# Antibody replacements against a Bacillota helix-turn-helix protein

The target was a helix-turn-helix protein from Bacillota, possibly a single domain of it.

Target sequence: MQTEFPERYITLGLKIAYYRKKAGMTQEVLAERIGKSVNFVGQVEGTGTVRGVSLETLFKIAQVLKIPPSKLLEDD

Starting antibody Fv, numbered sequentially along each chain: VH: QVQLQESGPGLVKPSQTLSLTCSFSGFSIGGPIVIVGWIRQPSGKGLEWLAYIDPEDEKYYNPSLKSRLTISKDTSKNQVSLKITSVTAADTAVYFCARLLPRFPLYWGQGTLVTVSS VL: DIQMTQSTSSLSASVGDRVTITCRASQRIDNNLAWYQQKPGKAVKLLIYYAKLLKSGVPSRFSGSGSGTDYTLTISSLQQEDFATYFCQQGYSTSITFGQGTKLEIK

Computed backbone of the complex, before any changes:
Amino acid sequence: MQTEFPERYITLGLKIAYYRKKAGMTQEVLAERIGKSVNFVGQVEGTGTVRGVSLETLFKIAQVLKIPPSKLLEDD
Amino acid sequence: QVQLQESGPGLVKPSQTLSLTCSFSGFSIGGPIVIVGWIRQPSGKGLEWLAYIDPEDEKYYNPSLKSRLTISKDTSKNQVSLKITSVTAADTAVYFCARLLPRFPLYWGQGTLVTVSS
Amino acid sequence: DIQMTQSTSSLSASVGDRVTITCRASQRIDNNLAWYQQKPGKAVKLLIYYAKLLKSGVPSRFSGSGSGTDYTLTISSLQQEDFATYFCQQGYSTSITFGQGTKLEIK
Repeated sequence: MQTEFPERYITLGLKIAYYRKKAGMTQEVLAERIGKSVNFVGQVEGTGTVRGVSLETLFKIAQVLKIPPSKLLEDD
Repeated sequence: QVQLQESGPGLVKPSQTLSLTCSFSGFSIGGPIVIVGWIRQPSGKGLEWLAYIDPEDEKYYNPSLKSRLTISKDTSKNQVSLKITSVTAADTAVYFCARLLPRFPLYWGQGTLVTVSS
Repeated sequence: DIQMTQSTSSLSASVGDRVTITCRASQRIDNNLAWYQQKPGKAVKLLIYYAKLLKSGVPSRFSGSGSGTDYTLTISSLQQEDFATYFCQQGYSTSITFGQGTKLEIK
């Protein structure tokens, strides 16, 4: 994916991984809960790839992780 | 916006302890994915990583220097510190603090020169 | 430790040249590689990370390539402000390491 904002997508992936681990979930469980493949979750969280995430998918991730979506997007 | 500023002693005598502090602004070092650490560069030489500390307060040290290094962070002051014990002339360098993402120094301070001399 | 080798310590080039700088890791690092620029008396600047992602604000004449153990930084048309020392760095292991640097000098 080409983007003007690679740092934001990498940061998003790192935050998804952080909160997923805090919730005690594997990537497989998160993928199942959001209706995506484990490969999709791996690409979103993975380093060295920039994978786009729709707003619908972002909201599903936040819902499953039981956090407000703002936690995934906020500046540190 | 993001600023990193090193503070150090300038001059340290051999066998003493070198203490460095980095102050951060524009982000909290207590954030969920924030990793901060230290890199040094002797005059005219390459870059040498020293230490970093992650959000779980796990500390990672350069193995060749491990016994002499202590990294700590103070999230209430938004600061990270490094101590190097038993310094010699080989510790003379410019010292940089950095924020890493996750293991790439993304933001660097301007550096502070520390000279170890009798 | 993973050793990072920049086989060329110094390069001479002219404005407008295409320049390549190489970096070799002592083992596979799965594109966990960054390139930095340093000018005398200046803070170090990240150019490229994960082998080929351009840091925001870095000119598009900079690009990264490579895989496995062998990585390359390319400057497609050298500018006056590009004369600097360039370092590679691996972020594969928790013990991060840098290459020795390649100084790019005006011819």

None of these antibodies was made or assayed, so all structures and binding effects are predictions.

## Light-chain CDR-L2 and heavy-chain CDR-H1

Step 1 made light-chain K55N, replacing a lysine that only grazed target E7. The variant was predicted to bind far worse than the start and was dropped. No reliable pose emerged, so contacts could not explain the result, though losing a positive charge near a glutamate may have mattered.

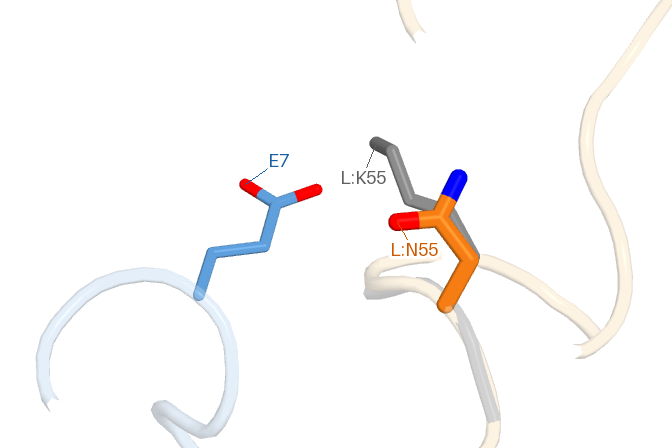
Light-chain K55N overlaid on the earlier pose near target E7, with the old side chain gray, the new one orange and the target blue. Only one of the repeated predictions is pictured each time, with dashes for its possible hydrogen bonds; only those that persist from model to model count as bonds in the text.

Step 2, heavy-chain I33V, shortened a side chain lying against target T11, L14 and K15. It came out ahead in the prediction and became the running best. Valine kept the L14 and K15 contacts, while light-chain Y50 gained a hydrogen bond to target T47 and heavy-chain L101 left target L14. Perhaps the smaller branched residue let the antibody settle better against this helix.

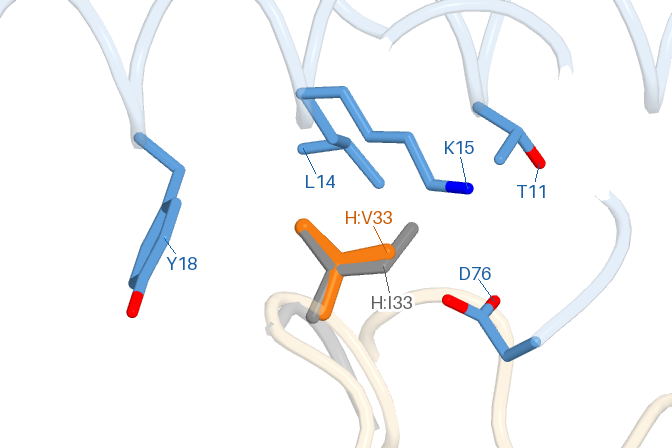
Heavy-chain I33V with target T11, L14, K15, Y18 and D76.

## Around the light-chain tyrosines

Step 3 combined light-chain Y49K, L53V and S56D. Framework residue Y49 had touched target P6, E7 and I10, L53 had met target V50, and both Y49 and S56 had hydrogen-bonded to E7. The set was computed to be strongly unfavorable and was discarded. In a shifted pose, K49 formed a salt bridge with E7, V53 met P6, and D56 had no lasting contact. Aspartate was probably a poor neighbor for E7, although its effect was not isolated.

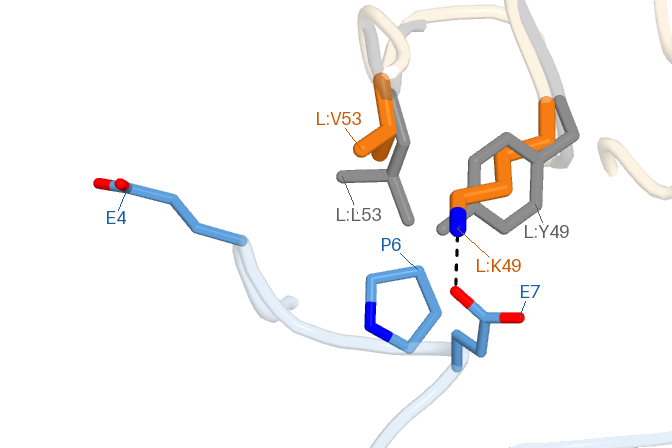
Light-chain Y49K and L53V with target E4, P6 and E7, the old binder overlaid on the new pose.

Step 4 tried light-chain L53I alone, at the leucine touching target V50. Predicted binding was essentially unchanged, and the running best stood. Isoleucine contacted target P6 instead, while light-chain Y49 lost P6, suggesting an even trade of nonpolar contacts.

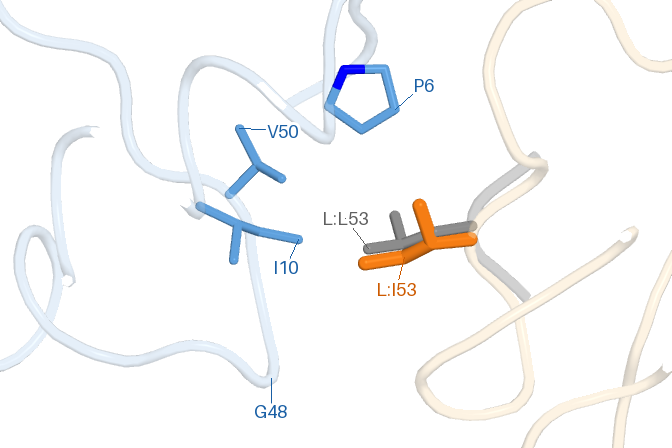
Light-chain L53I with target P6, I10, G48 and V50.

Step 5 paired heavy-chain L106F, at a CDR-H3 residue touching target E7, with light-chain Y50I. That tyrosine had rested against target I10, T47 and G48 and hydrogen-bonded to T47. The pair underperformed in silico and was not kept. F106 still touched E7, but I50 retained only I10, and light-chain Y49 lost its hold on E7. Losing the tyrosine's reach and hydroxyl was a plausible cause.

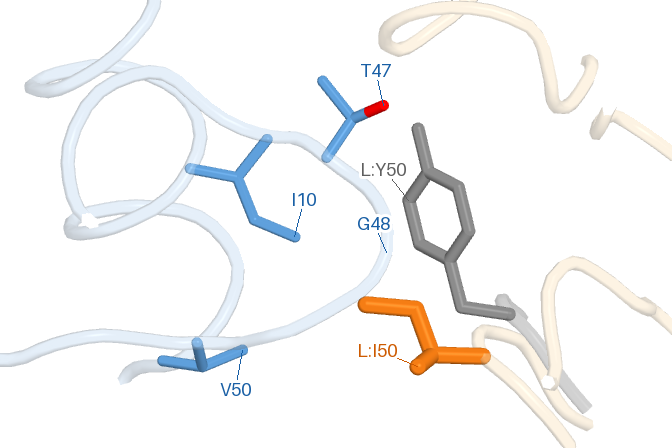
Light-chain Y50I with target I10, T47, G48 and V50.

Step 6 made light-chain Y49H and L53V, altering the tyrosine on target P6, E7 and I10 and the leucine on target V50. This design came out behind the running best in the prediction. Histidine hydrogen-bonded to E7 but lacked the bond to its backbone and the P6 and I10 contacts, while valine met target E4 and P6. The smaller ring may have done only part of tyrosine's job.

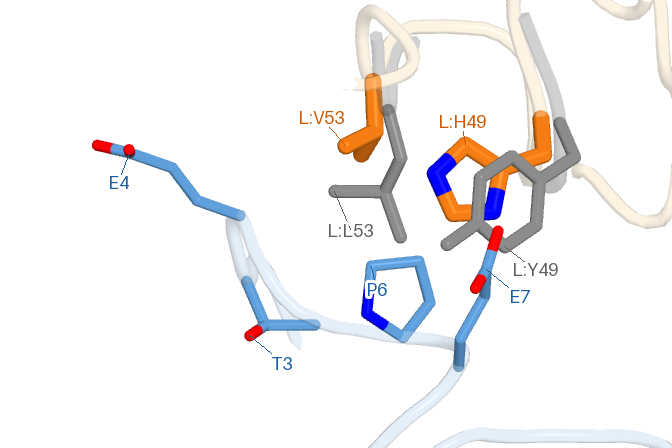
Light-chain Y49H and L53V with target T3, E4, P6 and E7, the old binder overlaid on the new pose.

Step 7 joined heavy-chain L101H with light-chain Y50F. The leucine had touched target E7 and I10, and the tyrosine target I10, T47 and G48. Binding was predicted to be much worse, so neither was kept. Histidine touched I10 and hydrogen-bonded to target T11, while phenylalanine lost G48 and the hydrogen bond to T47. Either the missing hydroxyl or a polar ring beside nonpolar I10 could have been costly.

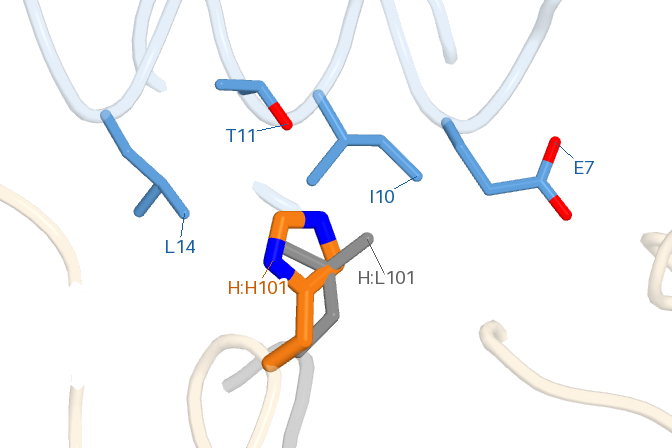
Heavy-chain L101H with target E7, I10, T11 and L14.

## The heavy-chain loops and their light-chain neighbors

Step 8 combined heavy-chain P55F with light-chain L53I and I96L. Of the old residues, only L53 had a steady partner, target V50. The combination outperformed the running best in silico, and all three replacements were carried forward. F55 reached target Y18 from CDR-H2, I53 moved to target P6, and L96 made no stable contact. Since L53I alone had been neutral, the new aromatic packing was a likely but unproven explanation.

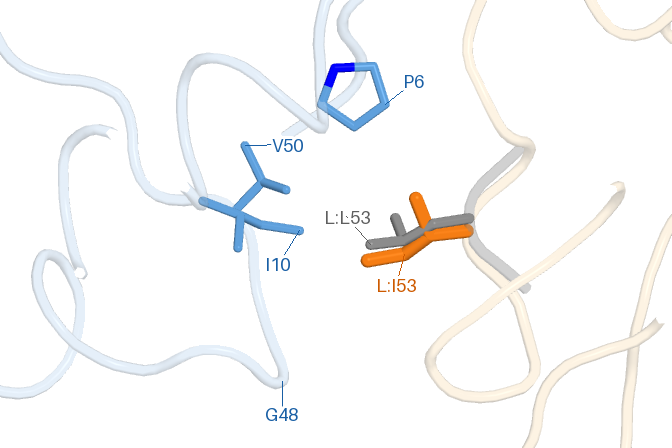
Light-chain L53I with target P6, I10, G48 and V50.

Step 9 made heavy-chain S28M and L106P plus light-chain S56N. S28 had shared a backbone hydrogen bond with target D76, L106 had touched target E7, and S56 had hydrogen-bonded to E7. The variant came out far behind in the prediction and was dropped. Both heavy-chain contacts survived, but N56 merely brushed target E4 and P6, and light-chain Y49 lost its bond to the E7 backbone. Fewer bonds to E7 probably hurt, and proline may also have strained CDR-H3.

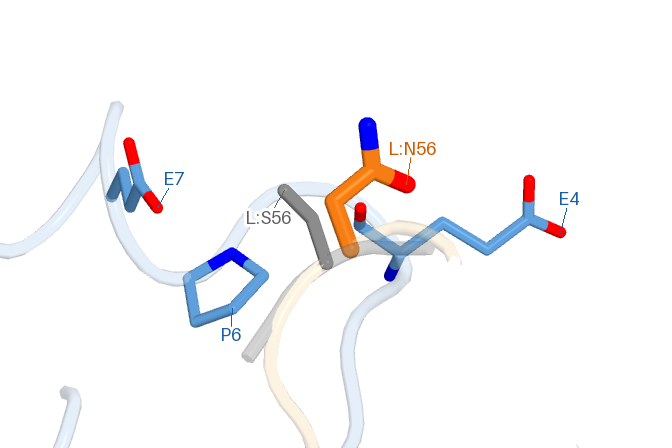
Light-chain S56N with target E4, P6 and E7.

Step 10 introduced heavy-chain V33W and V34H, where V33 had touched target L14 and K15, and V34 target D76. It was computed to be highly unfavorable, so both valines stayed. Tryptophan additionally reached target Y18 and Y19, but histidine scarcely met D76, and heavy-chain F27 lost that residue. The added bulk may have disturbed the fit around the target's terminal aspartate.

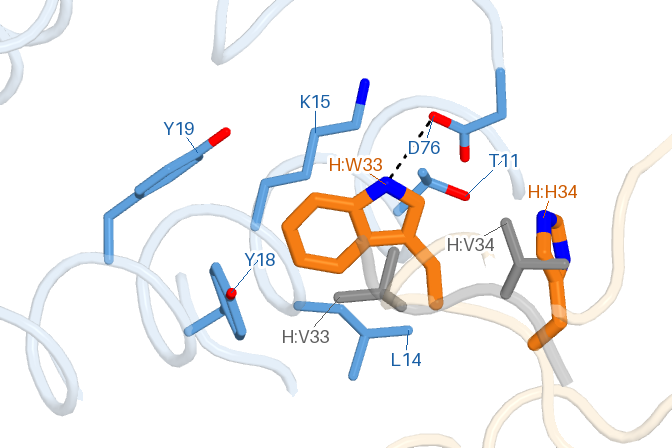
Heavy-chain V33W and V34H with target T11, L14, K15, Y18, Y19 and D76.

Step 11 brought heavy-chain E58K and P102V. The glutamate had no steady contact, and the proline lay against target T47. This pair was predicted to bind better and joined the running best. K58 also lacked a partner and V102 still touched T47, while heavy-chain L101 lost target E7 and light-chain Y50 lost target I10. These contacts did not explain the gain, which might have reflected overall charge or loop flexibility.

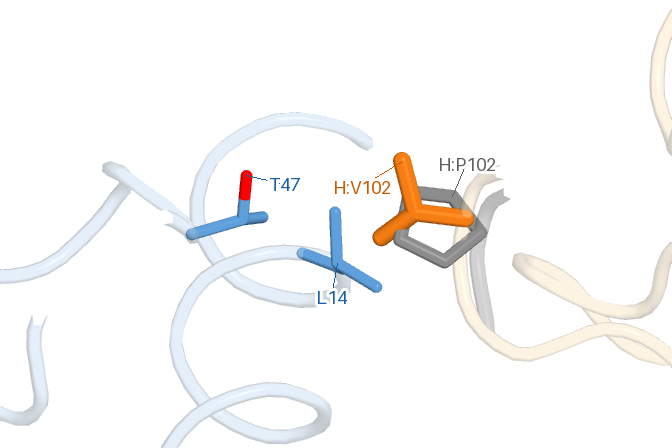
Heavy-chain P102V with target L14 and T47.

## Light-chain CDR-L2 and the heavy-chain salt bridge

Step 12, light-chain I53F, enlarged the residue on target P6. It underperformed in silico, and isoleucine stayed. Phenylalanine spanned target P6 and V50, but light-chain Y49 and S56 each lost hydrogen bonding to target E7, and heavy-chain L101 left target I10. The ring seemed to gain contact at its neighbors' expense.

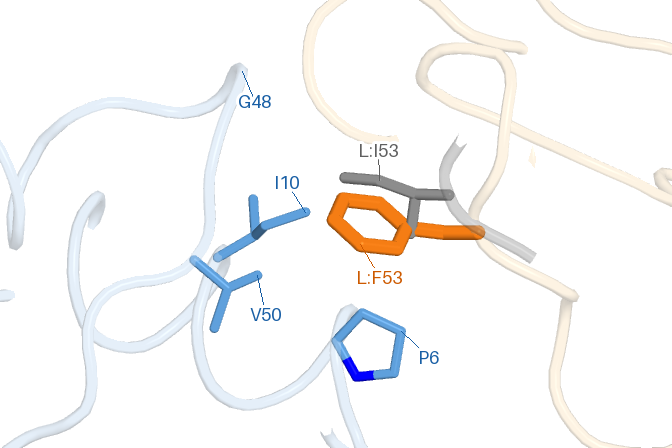
Light-chain I53F with target P6, I10, G48 and V50.

Step 13 combined heavy-chain F55M and R99Y with light-chain S56H. The old residues had supplied, respectively, packing against target Y18, a salt bridge to target D76 and hydrogen bonds to target E7. The prediction put this set behind the running best. M55 and Y99 had no lasting contacts, while H56 kept a backbone hydrogen bond to E7, touched target E4 and F5, and bonded to the E4 backbone. Those additions apparently could not offset the losses.

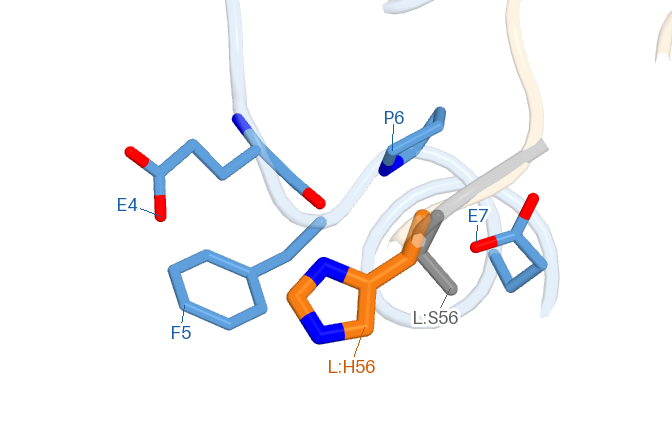
Light-chain S56H with target E4, F5, P6 and E7.

Step 14 made heavy-chain R99K, at the salt bridge to target D76, with light-chain Y49E and Y50R. Y49 had held target E7 and I10, and Y50 target T47 and G48. The design was predicted to bind far worse and was set aside. The pose shifted, K99 hardly reached D76, R50 bonded to the G48 backbone, and E49 touched target P6 while sitting close to E7. Repulsion between the glutamates and the lost salt bridge probably both contributed.

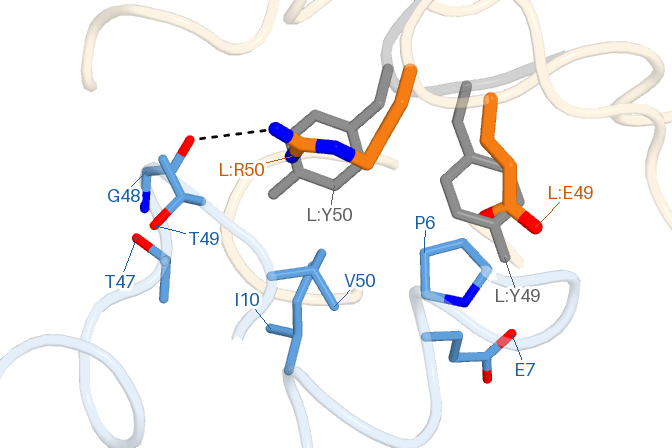
Light-chain Y50R and Y49E with target P6, E7, I10, T47, G48, T49 and V50, the old binder overlaid on the new pose.

Step 15 tried light-chain Y50I alone, replacing the tyrosine that touched target T47 and G48 and hydrogen-bonded to T47. The replacement was computed to be unfavorable and was not kept. Isoleucine retained only G48, suggesting that this target loop suited a longer side chain bearing a hydroxyl.

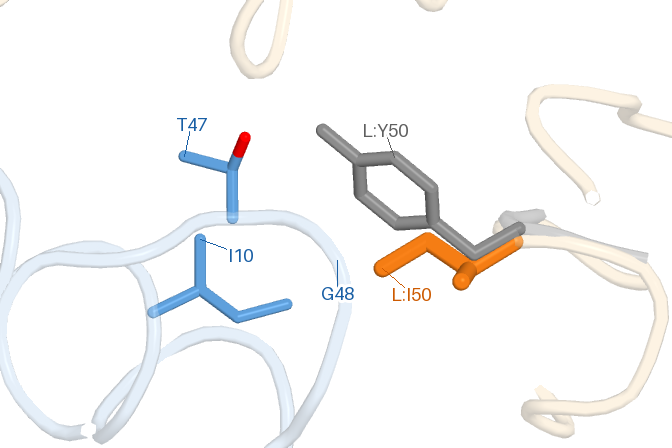
Light-chain Y50I with target I10, T47 and G48.

## The whole interface

The overall best design came from step 11 and was predicted to bind far better than the start, with a confidently modelled interface. It carried heavy-chain I33V, P55F, E58K and P102V, plus light-chain L53I and I96L.

Its sequence: VH: QVQLQESGPGLVKPSQTLSLTCSFSGFSIGGPVVIVGWIRQPSGKGLEWLAYIDFEDKKYYNPSLKSRLTISKDTSKNQVSLKITSVTAADTAVYFCARLLVRFPLYWGQGTLVTVSS VL: DIQMTQSTSSLSASVGDRVTITCRASQRIDNNLAWYQQKPGKAVKLLIYYAKILKSGVPSRFSGSGSGTDYTLTISSLQQEDFATYFCQQGYSTSLTFGQGTKLEIK

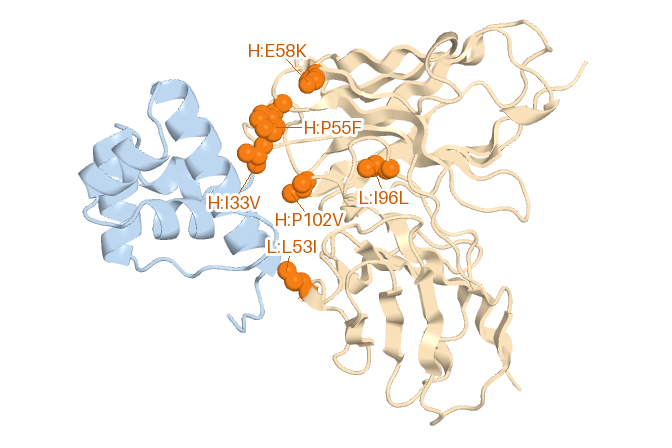
The final complex, with the target pale blue, the binder pale orange and side chains differing from the start as orange spheres.

On the light chain, the predictions favored neutral hydroxyl-bearing residues: Y49 and S56 for target E7, and Y50 for target T47. Of these, only Y50 was examined alone. They also favored keeping light-chain K55, with leucine or isoleucine at position 53.

On the heavy chain, they favored a small valine at 33 against target L14 and K15. The preferred design also placed aromatic F55 on target Y18, nonpolar L101 on target I10 and V102 on target T47, and surrounded target D76 with F27, V34, the S28 backbone and positively charged R99.

The predictions argued against acidic residues near target E7, bulky rings at light-chain 53 or the heavy-chain 33 and 34 pair, and new contacts gained by giving up the hydrogen bonds to target E7 and T47 or the hold on target D76.